Q: The target is the XisI protein from Roseofilum, and the binder is a nanobody.

Target sequence: MDRLENYRHIIRTVLAEHLEWSKSRDIDETIAICDEETDNYLLMSVGWNGDRRIHGILAHLRIIDGLVHLEQNNVEYFAEDLVEQGIPEEVLVPAFCSPPTREAIAIPNDLRGV

Starting nanobody: QVQLVESGGGLVQPGGSLRLSCAASGFTFSLYQMTWVRQAPGKGPEWIAVIYAEGRTYRTDSTKGRFTISRDNAKNTLYLQMTSLKPEDTALYYCAKDRRRRGEISYRGPGTQVTVSS

Predicted starting complex, target first:
Amino acid sequence: MDRLENYRHIIRTVLAEHLEWSKSRDIDETIAICDEETDNYLLMSVGWNGDRRIHGILAHLRIIDGLVHLEQNNVEYFAEDLVEQGIPEEVLVPAFCSPPTREAIAIPNDLRGV
Amino acid sequence: QVQLVESGGGLVQPGGSLRLSCAASGFTFSLYQMTWVRQAPGKGPEWIAVIYAEGRTYRTDSTKGRFTISRDNAKNTLYLQMTSLKPEDTALYYCAKDRRRRGEISYRGPGTQVTVSS
Repeated sequence: MDRLENYRHIIRTVLAEHLEWSKSRDIDETIAICDEETDNYLLMSVGWNGDRRIHGILAHLRIIDGLVHLEQNNVEYFAEDLVEQGIPEEVLVPAFCSPPTREAIAIPNDLRGV
Repeated sequence: QVQLVESGGGLVQPGGSLRLSCAASGFTFSLYQMTWVRQAPGKGPEWIAVIYAEGRTYRTDSTKGRFTISRDNAKNTLYLQMTSLKPEDTALYYCAKDRRRRGEISYRGPGTQVTVSS
């Protein structure tokens, strides 16, 4: 499995695990939206708590130039799970932070999105 | 390697305030949620507050309004601002970077003692 396909597999696995953890709730449904064509991966919550609408993105990842961008990271243990499953920490970009506060990740050319 | 070092504890009168700090190193701090936990003598650990990577926070009901968790990603530092302290807040306070999944061994510091006594 090449490096990018491995990252895609890890992302799908982590999202599936969080879906399993969410199935016990009565007020909302958590859904995963995975689009490998654009490399966009989302976890969403949809439902109602009484008359209050539940509708939001819990997590959003993109693969850009061989890096995994965390565009939204509001899920417990999300980055931890990605690293434990095999995505190197230096490949993760905290895109939810402004650029001046992000850590730079130096990626060798052989690790970029080939 | 992950290192977490707490500071800012001490002896304080009831009604007083303290700011606890947690210096983090050995990992990319901005990627991860961080937690404050306390443990009073003879009691189990008590979760106080979590701050997610994006800055959203949740707090236990018993400390809501008195304790505020925050982070400074540029300084790799987690904070707990405590106000209106009570004798029942006496405990060892430590920050944690939880490993994968609830119930697993977390990375945590040695803690800083907070003692609230008249």

How does this design sit?

A: These structures and binding effects are model predictions, and experiments might show otherwise. With each chain numbered sequentially, the binder's CDR1 gathers Thr28, Leu31 and Tyr32 around target Glu89. CDR2 meets target Asn73, Asn74, Glu76 and Phe96, while Asp98 in CDR3 hydrogen-bonds to target Tyr77. This is the baseline until a better design replaces it.

Q: The first swaps are in CDR1, where Phe29 has no steady target contact and Tyr32 rests against target Ala79, Glu80 and Glu89, hydrogen-bonding to the last. How do you rate Phe29Arg with Tyr32Leu?

A: Harmful, the predictions suggest. No reliable pose emerges. Leucine cannot supply tyrosine's side-chain hydrogen bond, and arginine may disturb the loop's internal packing.

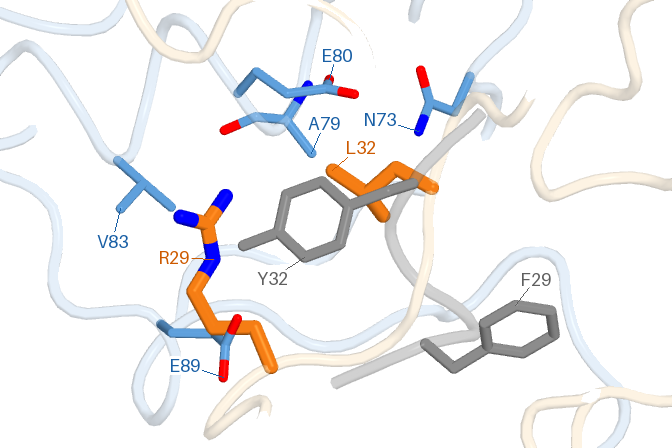
Tyr32Leu and Phe29Arg are overlaid on the earlier pose, old side chains gray and new ones orange, with target residues including Glu80 and Glu89 in blue. Throughout, dashed lines are the polar contacts of just the one model drawn; the text follows the consensus of the predictions, so the two can differ.

Q: Binder Leu31 touches target Glu89, Leu92 and Pro94, and its backbone bonds to target Asn73. Binder Tyr52 leans on target Glu76. How would you classify Leu31Arg with Tyr52Ile?

A: Affinity-reducing, as modelled. Its placement is uncertain, but a charged arginine may suit leucine's largely nonpolar patch poorly, and isoleucine lacks tyrosine's broad ring.

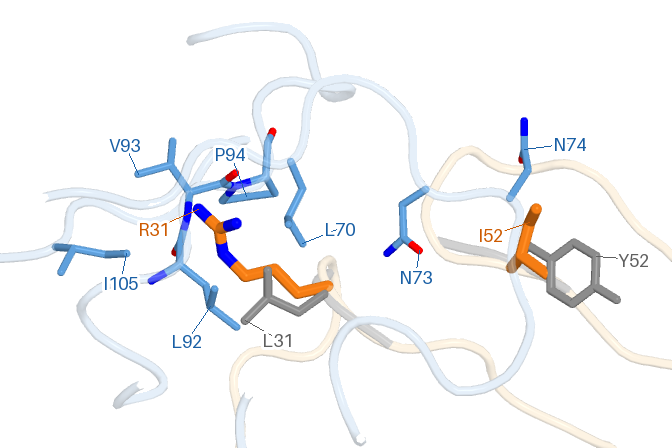
Leu31Arg and Tyr52Ile are overlaid on the earlier pose near target Asn74, Leu92 and Pro94.

Q: Binder Gln33 touches target Tyr77 and bonds to its backbone, while binder Ala53 touches target Phe96. Suppose I claim Gln33Tyr with Ala53His beats the baseline. Do you agree?

A: I disagree; it is predicted to bind worse. There is no dependable pose, though both swaps introduce rings where space may be limited.

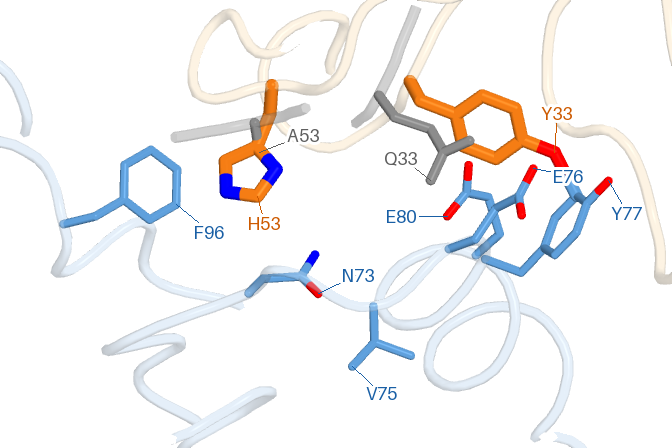
Gln33Tyr and Ala53His appear with target Tyr77, Glu80 and Phe96.

Q: In CDR2, Glu54 hydrogen-bonds to target Asn73 and Asn74 and touches target Phe96. In CDR3, Arg99 only grazes target Tyr77 and Glu80. Briefly, what do Glu54Gly and Arg99Val do to binding?

A: They improve it in the predictions, and both enter the baseline. Gly54 bonds backbone to backbone with target Asn73, and Val99's backbone bonds to target Tyr77. Binder Tyr52 gains contact with target Asn74 and Val75, and binder Gln33's backbone bonds to target Glu80. Smaller side chains may let the loops settle closer, though neither swap can be credited alone.

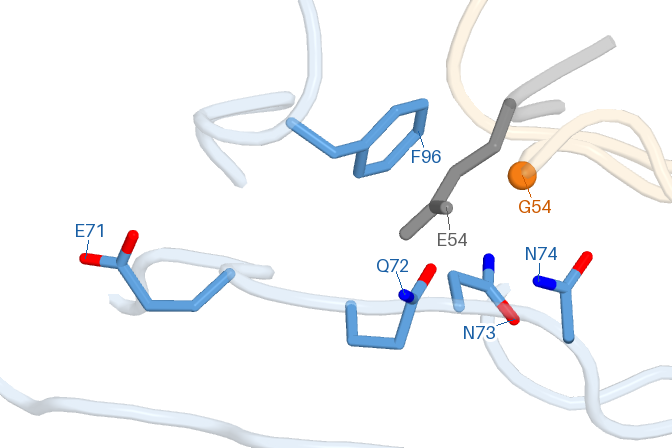
Glu54Gly appears with target Asn73, Asn74 and Phe96.

Q: Binder Tyr52 now lies along target Asn74, Val75 and Glu76, and binder Leu31 still meets target Leu92 and Pro94. Does Leu31Lys with Tyr52Thr raise binding?

A: It doesn't; predicted binding falls sharply, with no trustworthy pose. Again, a charge at the nonpolar patch comes with loss of an aromatic ring, and either could be costly.

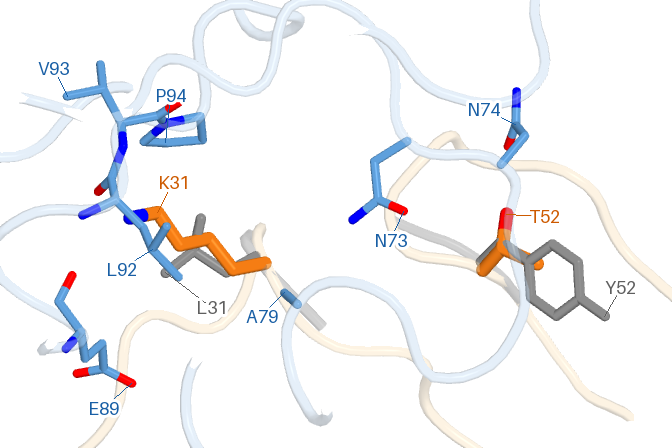
Leu31Lys and Tyr52Thr are overlaid on the earlier pose near target Asn74, Glu89 and Leu92.

Q: Binder Ala53 sits against target Asn73 and Phe96, and binder Leu31 occupies that same patch. Where does Leu31Thr with Ala53Ile land relative to the baseline?

A: Far below it in predicted binding. The arrangement is unresolved, but threonine may be too short and polar to replace leucine, while isoleucine may crowd alanine's spot.

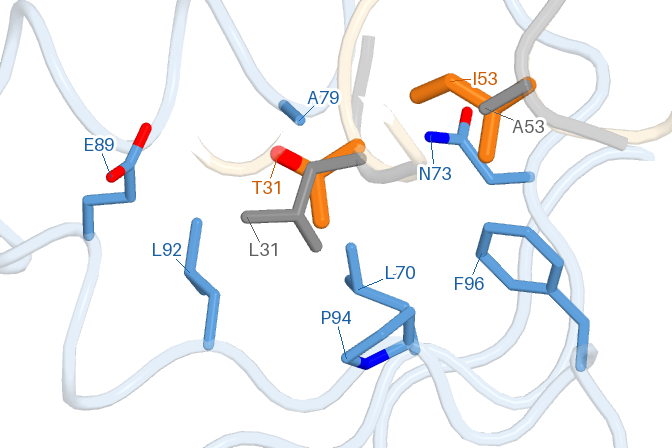
Leu31Thr and Ala53Ile are overlaid on the earlier pose near target Leu92, Pro94 and Phe96.

Q: Binder Gly54 has its backbone bond with target Asn73, and binder Arg56 touches target Asn74 and bonds to it through its own backbone. How do you rate Gly54Glu with Arg56Gly?

A: Very harmful, by prediction. The restored Glu54 touches target Asn73 and Phe96 and bonds to the former's backbone, but Gly56 makes no lasting contact. Binder Leu31 and Gln33 lose their backbone bonds, although binder Tyr52 gains a bond to target Glu76 and binder Arg101 reaches target Trp21 and Tyr77. The close backbone fit may matter more than these gains.

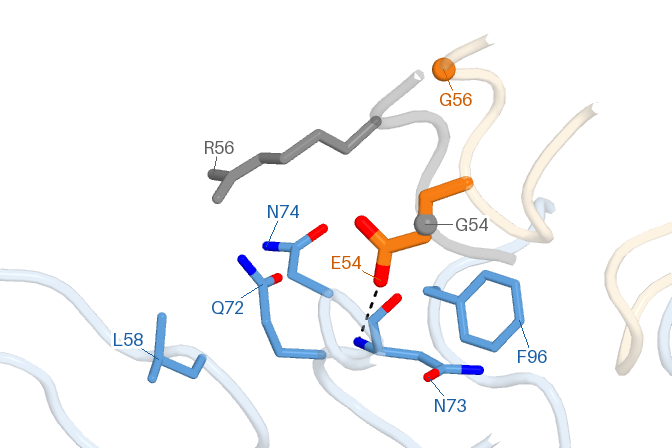
Gly54Glu and Arg56Gly appear with target Asn73, Asn74 and Phe96.

Q: Binder Tyr52 spans target Asn74 to Glu76, with neighbouring Ala53 against target Asn73 and Phe96. How would you classify Tyr52His with Ala53Ile?

A: Strongly affinity-reducing, as computed, and without a clear pose. Histidine's smaller ring may cover the target loop less well, or isoleucine may be too bulky.

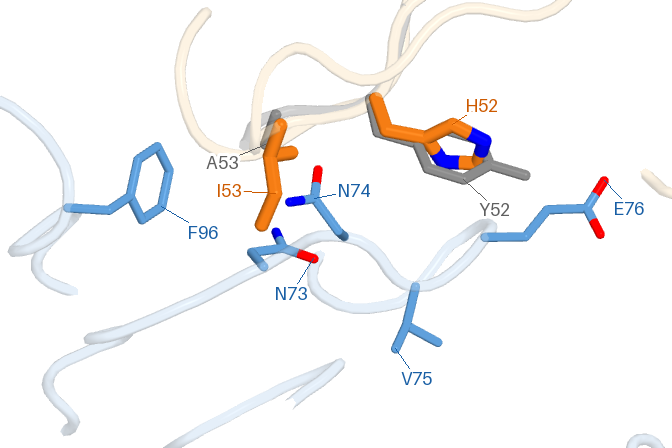
Tyr52His and Ala53Ile are overlaid on the earlier pose near target Asn74, Glu76 and Phe96.

Q: From those same contacts, I claim Tyr52Phe with Ala53Ile binds better than the baseline. Agree or disagree?

A: Disagree; it is expected to bind far worse, and its placement stays uncertain. Keeping the six-membered ring is not enough. Suspicion falls on Ala53Ile, shared by three much weaker designs, but it never appears alone.

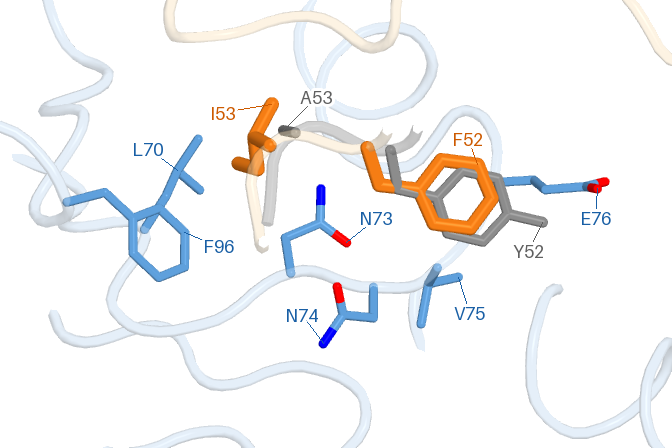
Tyr52Phe and Ala53Ile appear with target Asn73, Val75 and Phe96.

Q: Binder Gln33 touches target Glu76 and Tyr77, with hydrogen bonds to target Tyr77 and Glu80. Glu104 in CDR3 has no stable contact. Briefly, what do Gln33Glu and Glu104Thr do to binding?

A: They improve modelled binding, and both join the baseline. Glu33 keeps both bonds despite sitting near the like charge of target Glu80, and Thr104 remains unengaged. Binder Arg101 gains contact with target Trp21 and a salt bridge to target Glu76. Meanwhile, binder Arg100 loses its bridge to target Asp81, and binder Ser30 eases off target Pro94. A repositioned CDR3 may explain the gain; the swapped residues' own contacts do not.

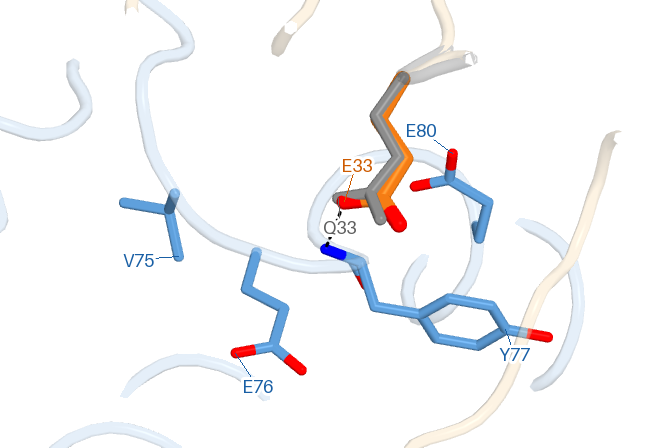
Gln33Glu appears with target Glu76, Tyr77 and Glu80.

Q: Binder Thr28 and Tyr32 both hydrogen-bond to target Glu89. The first also touches target Ile105, the second target Ala79, Glu80 and Val83. Does Thr28His with Tyr32Trp raise binding?

A: It doesn't; it lowers predicted binding greatly. Both keep their packing partners, but Trp32 has no bond to target Glu89, and His28 bonds to it only through the backbone. Binder Leu31 also loses its bond to target Asn73. The two hydroxyls probably suit that carboxylate better than added bulk does.

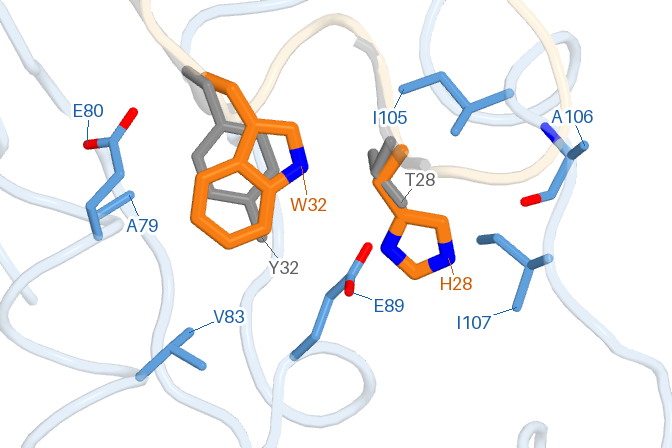
Tyr32Trp and Thr28His appear with target Val83, Glu89 and Ile105.

Q: Binder Tyr32 bonds to target Glu89, while binder Arg101 touches target Trp21 and pairs with target Glu76. Where does Tyr32Leu with Arg101Glu land?

A: Far below the baseline in the predictions, with no settled pose. Leucine removes the hydroxyl, and the charge reversal could turn attraction to target Glu76 into repulsion.

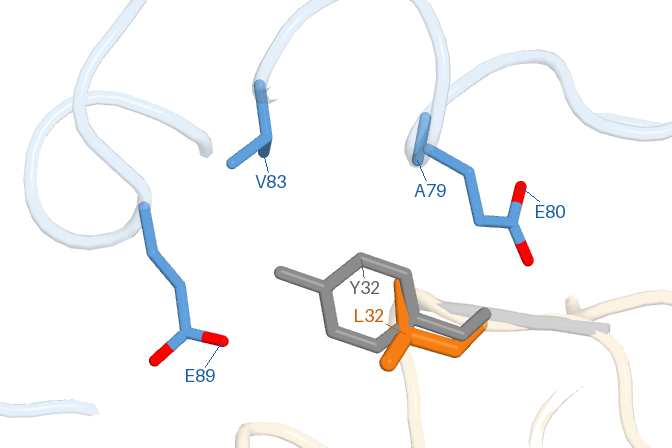
Tyr32Leu is overlaid on the earlier pose near target Ala79, Val83 and Glu89.

Q: Binder Thr28 meets target Glu89 and Ile105, and binder Arg101 has that salt bridge. How do you rate Thr28Ile with Arg101Val?

A: Very harmful, according to the model. The new contacts are uncertain, but neither nonpolar side chain can replace a polar link to a target glutamate, which may explain the drop.

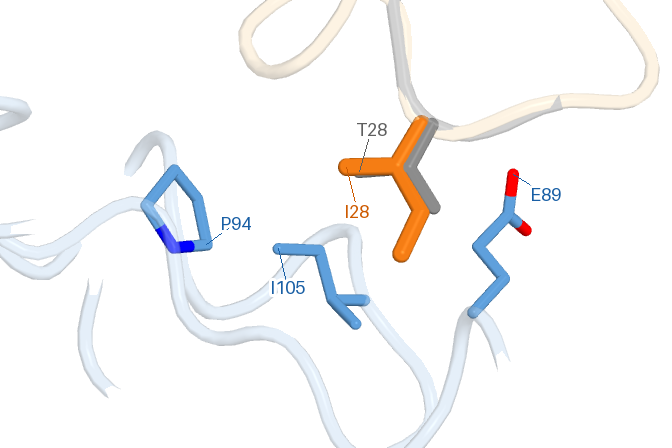
Thr28Ile is overlaid on the earlier pose near target Glu89, Pro94 and Ile105.

Q: Binder Thr28 and Leu31 both touch target Glu89, with the leucine extending to target Leu92 and Pro94. How would you classify Thr28Lys with Leu31Val?

A: Strongly affinity-reducing, by prediction, and no convincing pose forms. Valine may fall short of the nonpolar patch, while lysine, despite its complementary charge, may be too long to reproduce threonine's bond.

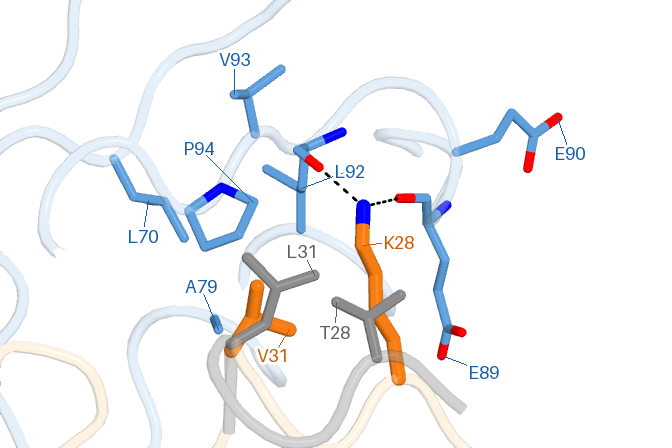
Leu31Val and Thr28Lys appear with target Glu89, Leu92 and Pro94.

Q: Binder Asp98 touches target Tyr77 near the like charges of target Glu80 and Glu84, and binder Thr28 bonds to target Glu89. I claim Thr28Lys with Asp98Gln beats the baseline. Do you agree?

A: I disagree; computed binding is worse. Gln98 still touches target Tyr77. Lys28 touches target Glu89 and Ile107 but bonds to the backbone of target Leu92 instead. The pose shifts: binder Leu31 leaves target Glu89, binder Glu33 leans on target Tyr77, and the binder's own Asn73 meets target Cys97. Disturbing CDR1 may outweigh any relief of repulsion.

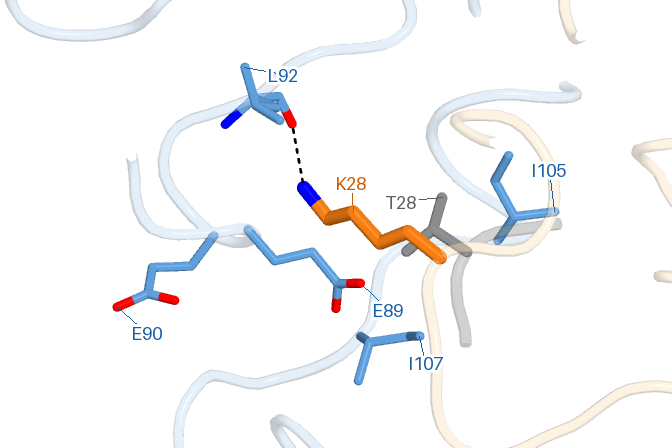
Thr28Lys appears with target Glu89, Leu92 and Ile107.

Q: Binder Glu33 bonds to target Tyr77 and Glu80, and binder Arg101 engages target Trp21 and Glu76. Briefly, what do Glu33Asp and Arg101Met do to binding?

A: They severely impair it in the predictions, leaving the pose undetermined. Aspartate may be too short to reach the backbone of target Tyr77, and methionine cannot form a salt bridge.

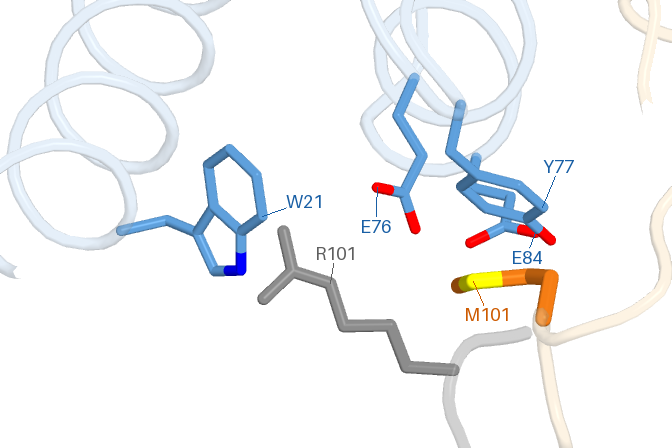
Arg101Met is overlaid on the earlier pose near target Trp21, Glu76 and Tyr77.

Q: Binder Ser30 just brushes target Pro94, Phe96, Cys97 and Thr101, and binder Gly54 bonds to the backbone of target Asn73. Does Ser30Asp with Gly54Asn raise binding?

A: It doesn't; expected binding drops steeply. Without a reliable pose the cause is unclear, but aspartate brings charge to a mostly nonpolar surface, and asparagine may obstruct CDR2's close approach.

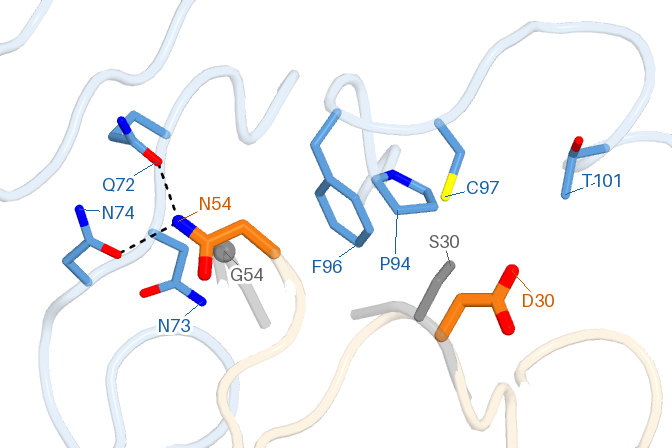
Gly54Asn and Ser30Asp appear with target Asn73, Pro94 and Phe96.

Q: Which design is best overall?

A: The one carrying Gln33Glu, Glu54Gly, Arg99Val and Glu104Thr. It is predicted to bind far better than the start, with moderate confidence in its interface.

Final sequence: QVQLVESGGGLVQPGGSLRLSCAASGFTFSLYEMTWVRQAPGKGPEWIAVIYAGGRTYRTDSTKGRFTISRDNAKNTLYLQMTSLKPEDTALYYCAKDVRRRGTISYRGPGTQVTVSS

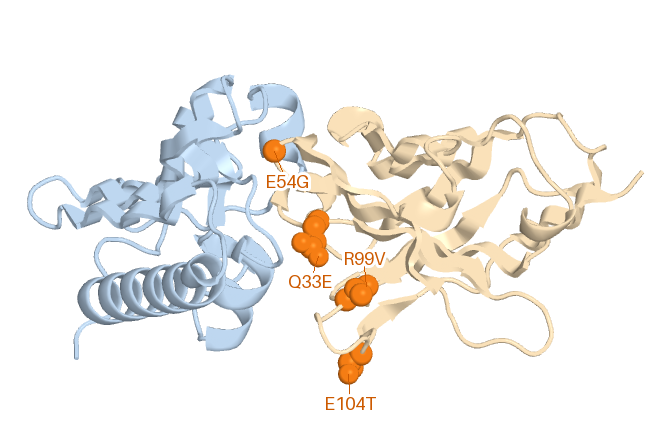
The whole final complex shows the target in pale blue and the binder in pale orange, with side chains that differ from the start as orange spheres.

Q: What does this target want from a binder?

A: Since the swaps come in pairs, each position's preference is an inference. In CDR1, the predictions favor hydroxyl-bearing Thr28 and Tyr32 for target Glu89, nonpolar Leu31 against target Leu92 and Pro94, and Glu33 with enough reach for the backbone of target Tyr77.

In CDR2, they favor aromatic Tyr52 along target Asn74 to Glu76, small Ala53 against target Phe96, and Gly54, Gly55 and Arg56 offering backbone bonds to target Asn73 and Asn74. In CDR3, they favor positive charges, with Arg100 pairing with target Glu84 and Arg101 with target Glu76.

They disfavor designs that add bulk at binder positions 53 or 54, shorten or charge Leu31, give up the hydroxyls at 28 and 32, or remove the positive charge at 101.